# Nanobody recognition of a Saprolegniaceae glutaredoxin

The target is a glutaredoxin from Saprolegniaceae.

Target sequence: MSVYQRIQREIDTHTVMLYIKGTREAPEAGFSSQVVAVFRTLDVDFGVANLLECAELRQAIKDFSNWPTIPQIFIRGKFLGGSDTLLEMYKSGELERILGLSP

Starting nanobody, numbered sequentially rather than by an antibody scheme: QVQLQESGGGLVQAGGSLRLSCAASGNVSGAYFFGWYRQAPGKEREFVAGILDGVTLYADSVKGRFTISRDNAKNTVYLQMNSLKPEDTAVYYCAALRSSYQKEYWGQGTQVTVSS

All structures and binding outcomes described here are computed predictions, not experimental observations.

## Round 1: R98Y, S100P, Q102E

With the CDR3 edits R98Y, S100P and Q102E, the modelled interface deteriorates sharply. Binder S100 hydrogen-bonds to target D84 through both side chain and backbone, whereas proline, with neither hydroxyl nor amide hydrogen, makes no lasting contact. E102 gains a hydrogen bond to the target's I70 backbone, and Y98 only grazes target F31. Proline is a plausible culprit, but the edits cannot be separated. The starting design remains the parent sequence.

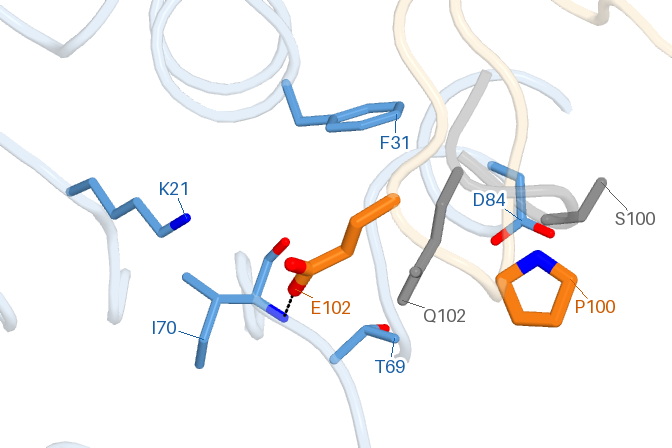
Q102E and S100P near target F31, T69, I70 and D84, with old side chains gray, new ones orange and target residues blue. The close-ups each come from a single predicted structure, whose polar contacts are dashed; the text follows the consensus of the predictions, so the two can differ.

## Round 2: F33T

The CDR1 edit F33T increases predicted affinity. The phenylalanine lies against target Q34 and L87, while threonine keeps only Q34. Binder Y37 loses its hydrogen bond to target S33, but binder Y37, L97 and E104 gain packing on target G30, Q34 and F31, respectively. The smaller side chain may let its neighbors settle closer. F33T enters the parent sequence.

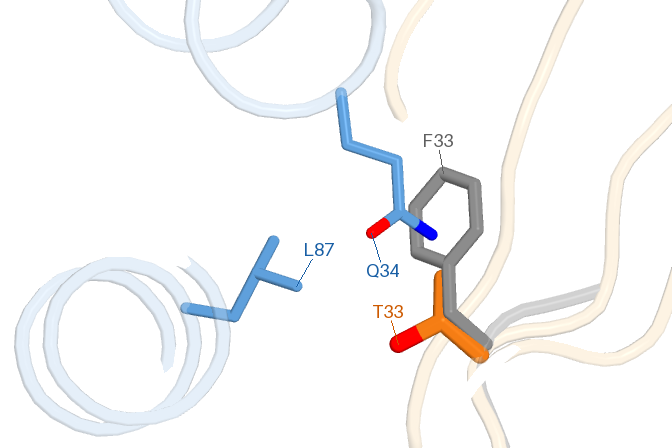
F33T beside target Q34 and L87.

## Round 3: S100V

S100V leaves predicted affinity essentially unchanged. Valine gives up the side-chain hydrogen bond to target D84 but keeps the one from the backbone. The hydroxyl therefore seems dispensable, and the backbone bond, which proline cannot donate, may matter more. The parent sequence keeps serine.

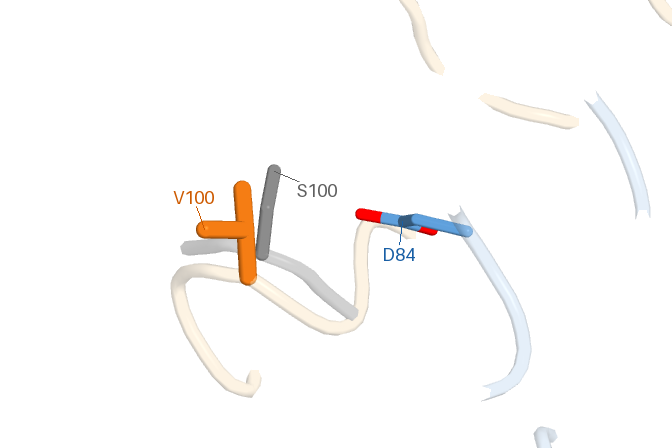
S100V beside target D84.

## Round 4: R98Q, Q102G, E104K

The combination of R98Q, Q102G and E104K is strongly disfavored by the calculation. In the parent sequence, Q102 rests on target T69, E104 rests on target F31, and R98 brushes target F31 and D84. The variant has no reliable docked structure, so its contacts cannot be read. Altered charges and a flexible glycine could unsettle CDR3, and none of the edits is kept.

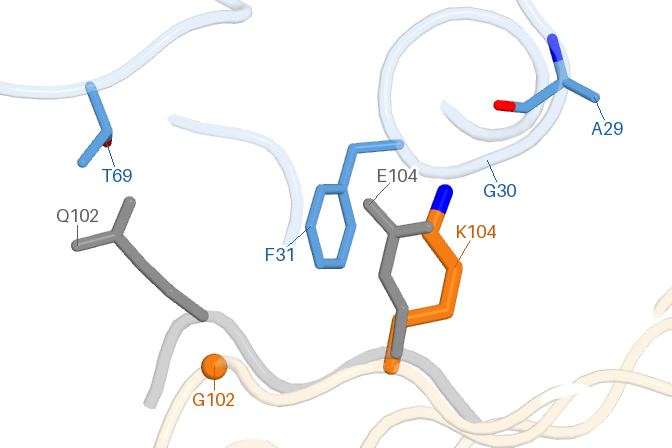
E104K and Q102G, laid onto the parent's pose, near target A29, G30, F31 and T69.

## Round 5: K103A

The modelled interface improves with K103A in CDR3. Both lysine and alanine hardly reach target F31, so the effect appears indirect. Binder Q102 leaves target T69, while R98 now lies against target D84 and forms a salt bridge with target E88. Removing a nearby positive charge may free the arginine to engage this acidic patch. K103A is carried forward.

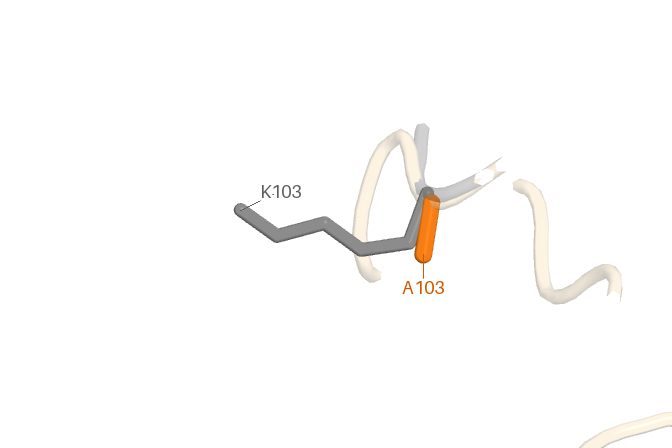
K103A, with no target residue close enough to draw.

## Round 6: R98D

Predicted affinity decreases with R98D. The arginine forms salt bridges with target D84 and E88, whereas aspartate only skims target F31. Binder S99 also loses its backbone-mediated hydrogen bonds to target D84. This isolated edit suggests that the acidic helix prefers a long, positive partner, and R98 stays.

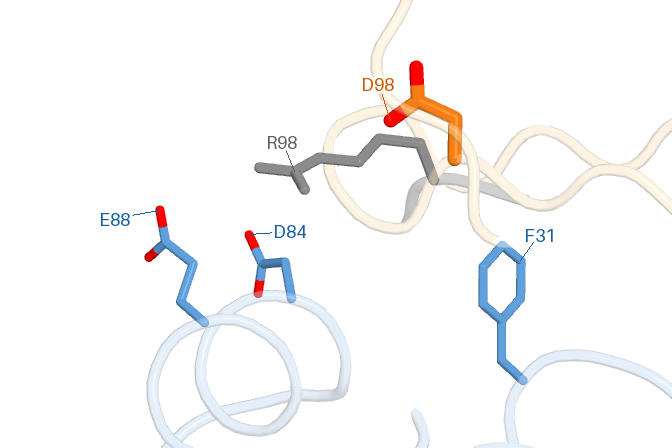
R98D near target F31, D84 and E88.

## Round 7: L52Y, R98D, S99L

Together, L52Y, R98D and S99L leave the modelled interface about as good as before. In CDR2, Y52 retains packing on target L87 and trades contact with target K91 for a hydrogen bond to target E88. L99 replaces serine's hydrogen bonds with packing across target F31, S83, D84 and L87. The R98 salt bridges disappear, as do the bonds from binder S100 to target D84. Since R98D alone is disfavored, the other edits probably compensate between them. The parent sequence is unchanged.

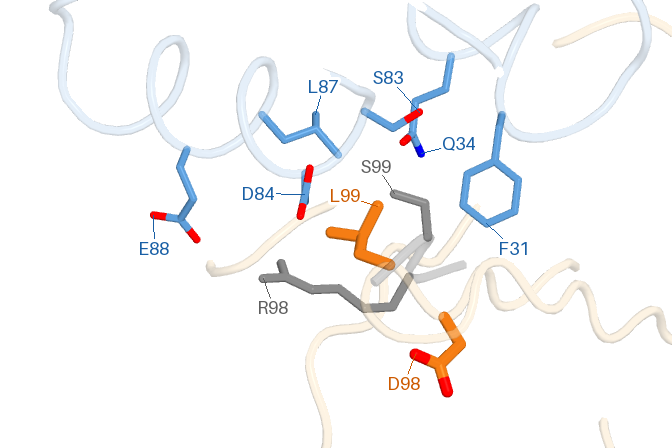
S99L and R98D among target F31, Q34, S83, D84, L87 and E88.

## Round 8: D53N

The calculation disfavors the CDR2 edit D53N. Asparagine still lies against target K91 but cannot form aspartate's salt bridge, and binder L52 loses contact with that lysine too. Because the two side chains are similar in size, charge is the likely difference. The edit is dropped.

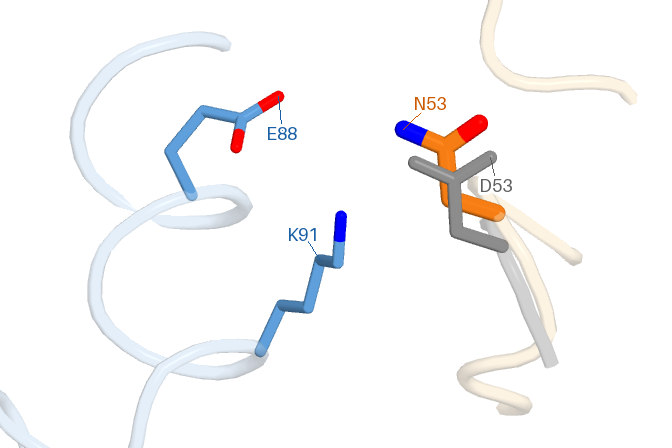
D53N near target E88 and K91.

## Round 9: S29A

S29A makes no appreciable difference to predicted affinity. Neither side chain at this CDR1 position holds a stable contact with the target, which fits the neutral result. The parent sequence retains serine.

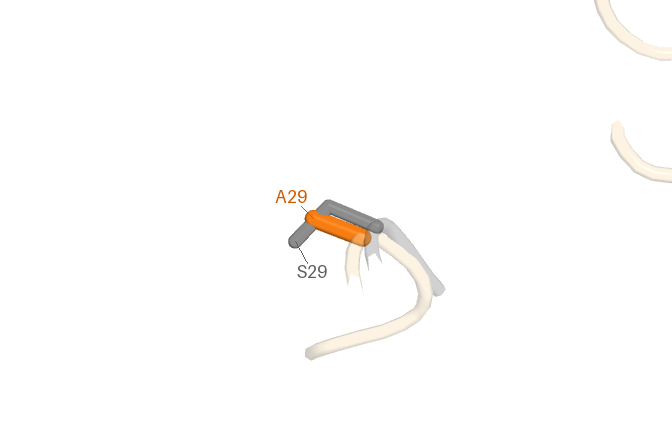
S29A, with no target residue within drawing range.

## Round 10: L52Y, D53E, S99L

With L52Y, D53E and S99L, predicted affinity increases. Y52 keeps leucine's contacts with target L87 and K91 and adds packing and a hydrogen bond to target E88. E53 preserves the salt bridge to target K91, although it approaches the like charge of target E88. L99 sheds most of serine's hydrogen bonds but retains packing on target F31 and a backbone bond to target D84.

No single edit can take the credit. The comparison with round 7 is consistent with Y52 and L99 working better when R98 is present, though position 53 also differs. All three edits join the parent sequence.

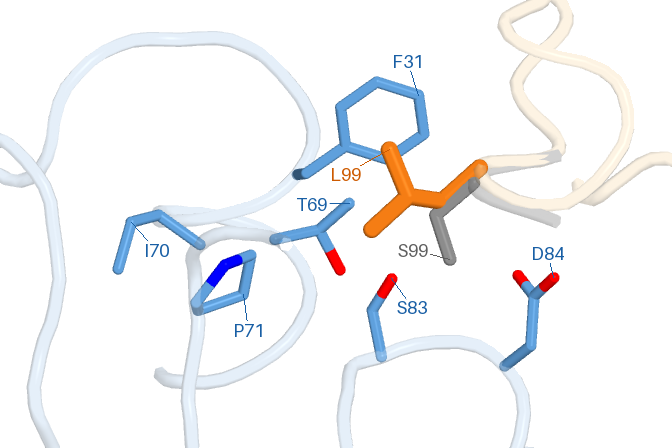
S99L amid target F31, T69, I70, P71, S83 and D84.

## Round 11: L57N, R98L, L99M

L57N, R98L and L99M make the modelled interface deteriorate severely. In CDR2, L57 fits against target A37, V38 and Y90, a largely nonpolar surface, while asparagine touches only target T41. L98 cannot form arginine's salt bridges, and M99 spreads onto target L87 but loses the backbone bond to target D84. Framework residues D60 and K63 also release target R40. These losses may add up, and the variant is set aside.

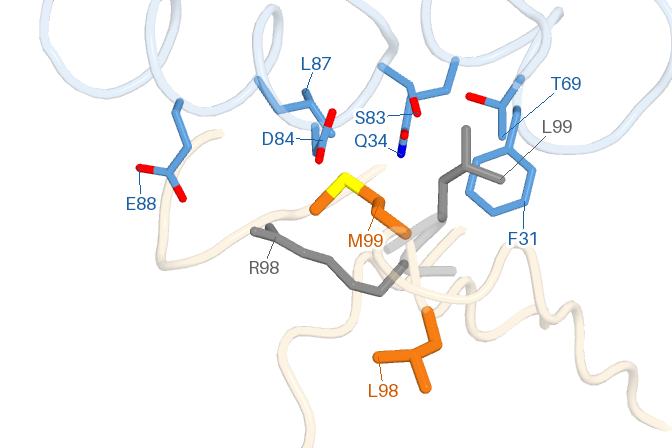
L99M and R98L near target F31, Q34, T69, S83, D84, L87 and E88.

## Round 12: L97K

The CDR3 edit L97K greatly decreases predicted affinity. Leucine sits on target G30 and F31, and the lysine variant yields no dependable binding geometry. Burying a charge against glycine and an aromatic ring is probably too costly. L97 is retained.

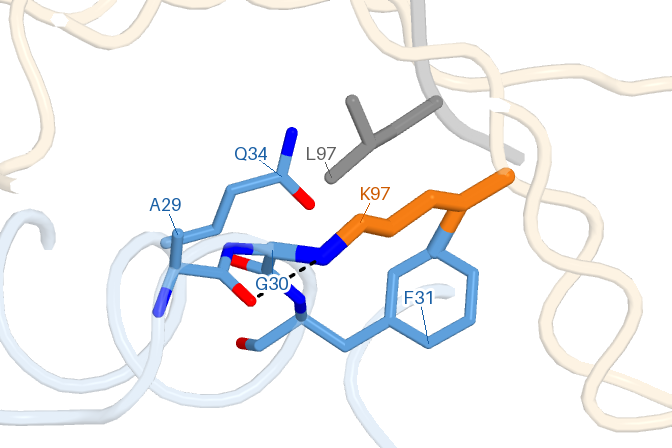
L97K beside target A29, G30, F31 and Q34.

## Round 13: T56F

The calculation is indifferent to T56F in CDR2. Threonine's backbone hydrogen-bonds to target Y90, whereas phenylalanine loses that bond and only brushes target T41. Elsewhere, binder L99 gains contact with target T69 and binder Y52 loses target K91. The ring appears to find little useful surface, and threonine stays.

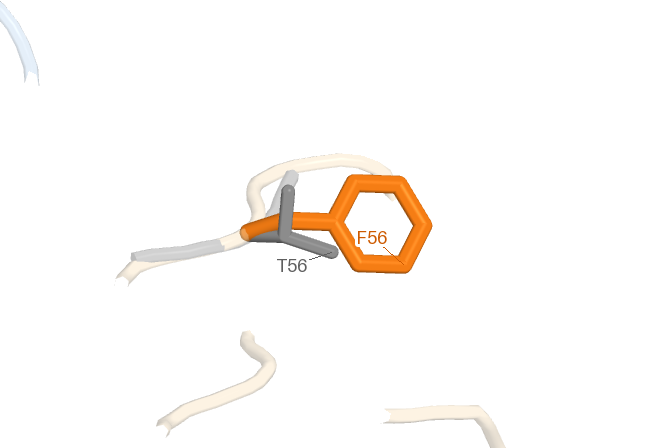
T56F, with no target residue near enough to show.

## Round 14: E104T

Predicted affinity decreases steeply with E104T in CDR3. Both side chains make only glancing contact with target F31, so their own contacts do not explain the result. However, binder R98 loses its packing and salt bridge with target D84, and binder Y37 leaves target G30. The glutamate may help hold the loop in shape. It remains in the parent sequence.

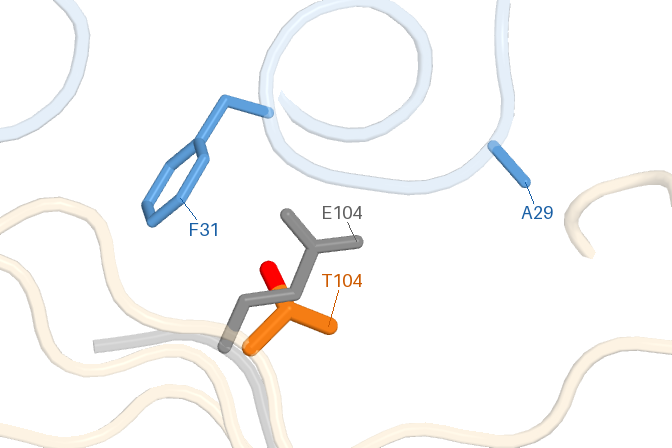
E104T near target A29 and F31.

## Round 15: Y52F, R98Y, L99F

The modelled interface deteriorates under Y52F, R98Y and L99F. F52 keeps tyrosine's packing but lacks its hydrogen bond to target E88, and Y98 forfeits both salt bridges. F99 covers target F31, S83, D84 and L87, yet the hydrogen bonds from binder positions 99 and 100 to target D84 vanish. Extra aromatic packing apparently does not repay the lost polar contacts. These edits are not adopted.

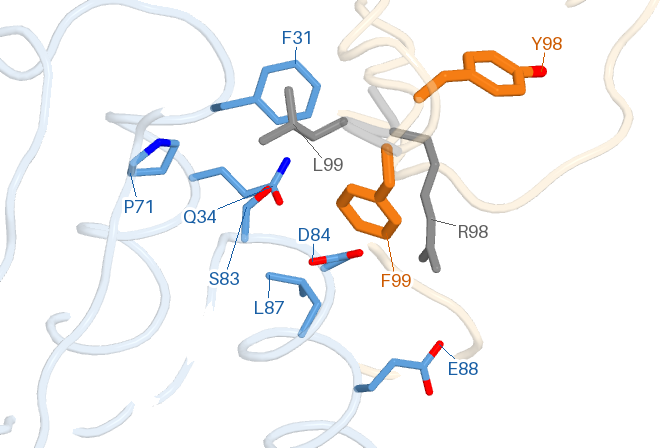
L99F and R98Y among target F31, Q34, P71, S83, D84, L87 and E88.

## Round 16: E104P

E104P is heavily disfavored by the calculation. The glutamate scarcely meets target F31, yet with proline no trustworthy complex emerges. Proline could distort the backbone, but the similar outcome with threonine suggests that glutamate itself supports CDR3. The parent sequence stands.

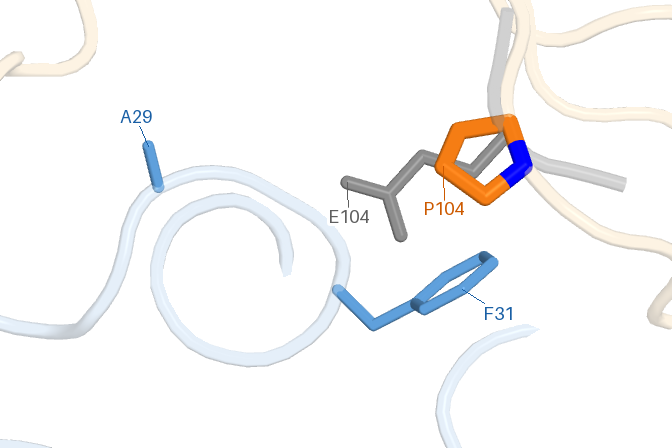
E104P, laid onto the parent's pose, near target A29 and F31.

## What the predictions favor

The best design is that of round 10, carrying F33T, L52Y, D53E, S99L and K103A. Its interface is confidently modelled, and its predicted affinity is far higher than that of the starting design.

Final sequence: QVQLQESGGGLVQAGGSLRLSCAASGNVSGAYTFGWYRQAPGKEREFVAGIYEGVTLYADSVKGRFTISRDNAKNTVYLQMNSLKPEDTAVYYCAALRLSYQAEYWGQGTQVTVSS

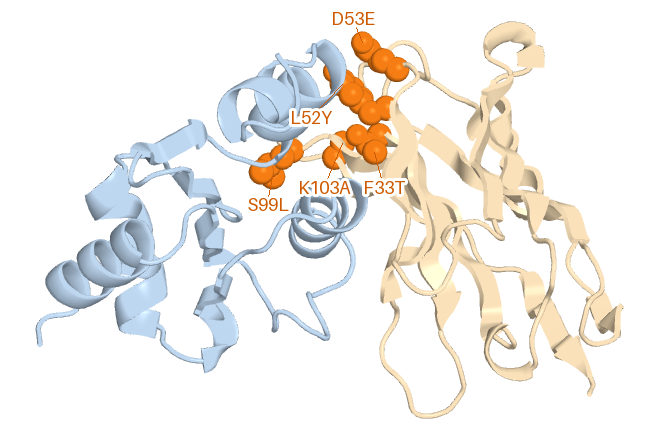
The final complex, with the target pale blue, the binder pale orange and side chains that differ from the start as orange spheres.

The predictions favor nonpolar cover for two target surfaces. Target A29, G30 and F31 are met by binder Y37, L97 and L99, while target A37, V38 and Y90 are met by binder L57. Of these positions, only 97 is tested alone, and it does not tolerate lysine.

The target's charged helix calls for complementary partners: arginine at binder 98 for D84 and E88, an acid at binder 53 for K91, and backbone hydrogen bonds from binder 99 and 100 to D84. Tyrosine at 52 and leucine at 99 suit this region, though they are favored only as part of a group.

Indirect effects also count. The calculation prefers threonine to phenylalanine at binder 33, alanine to lysine at 103, and glutamate at 104 despite its minimal contact. It argues against neutralizing position 53, reversing the charge at 98, replacing E104 and, less certainly, placing proline at 100.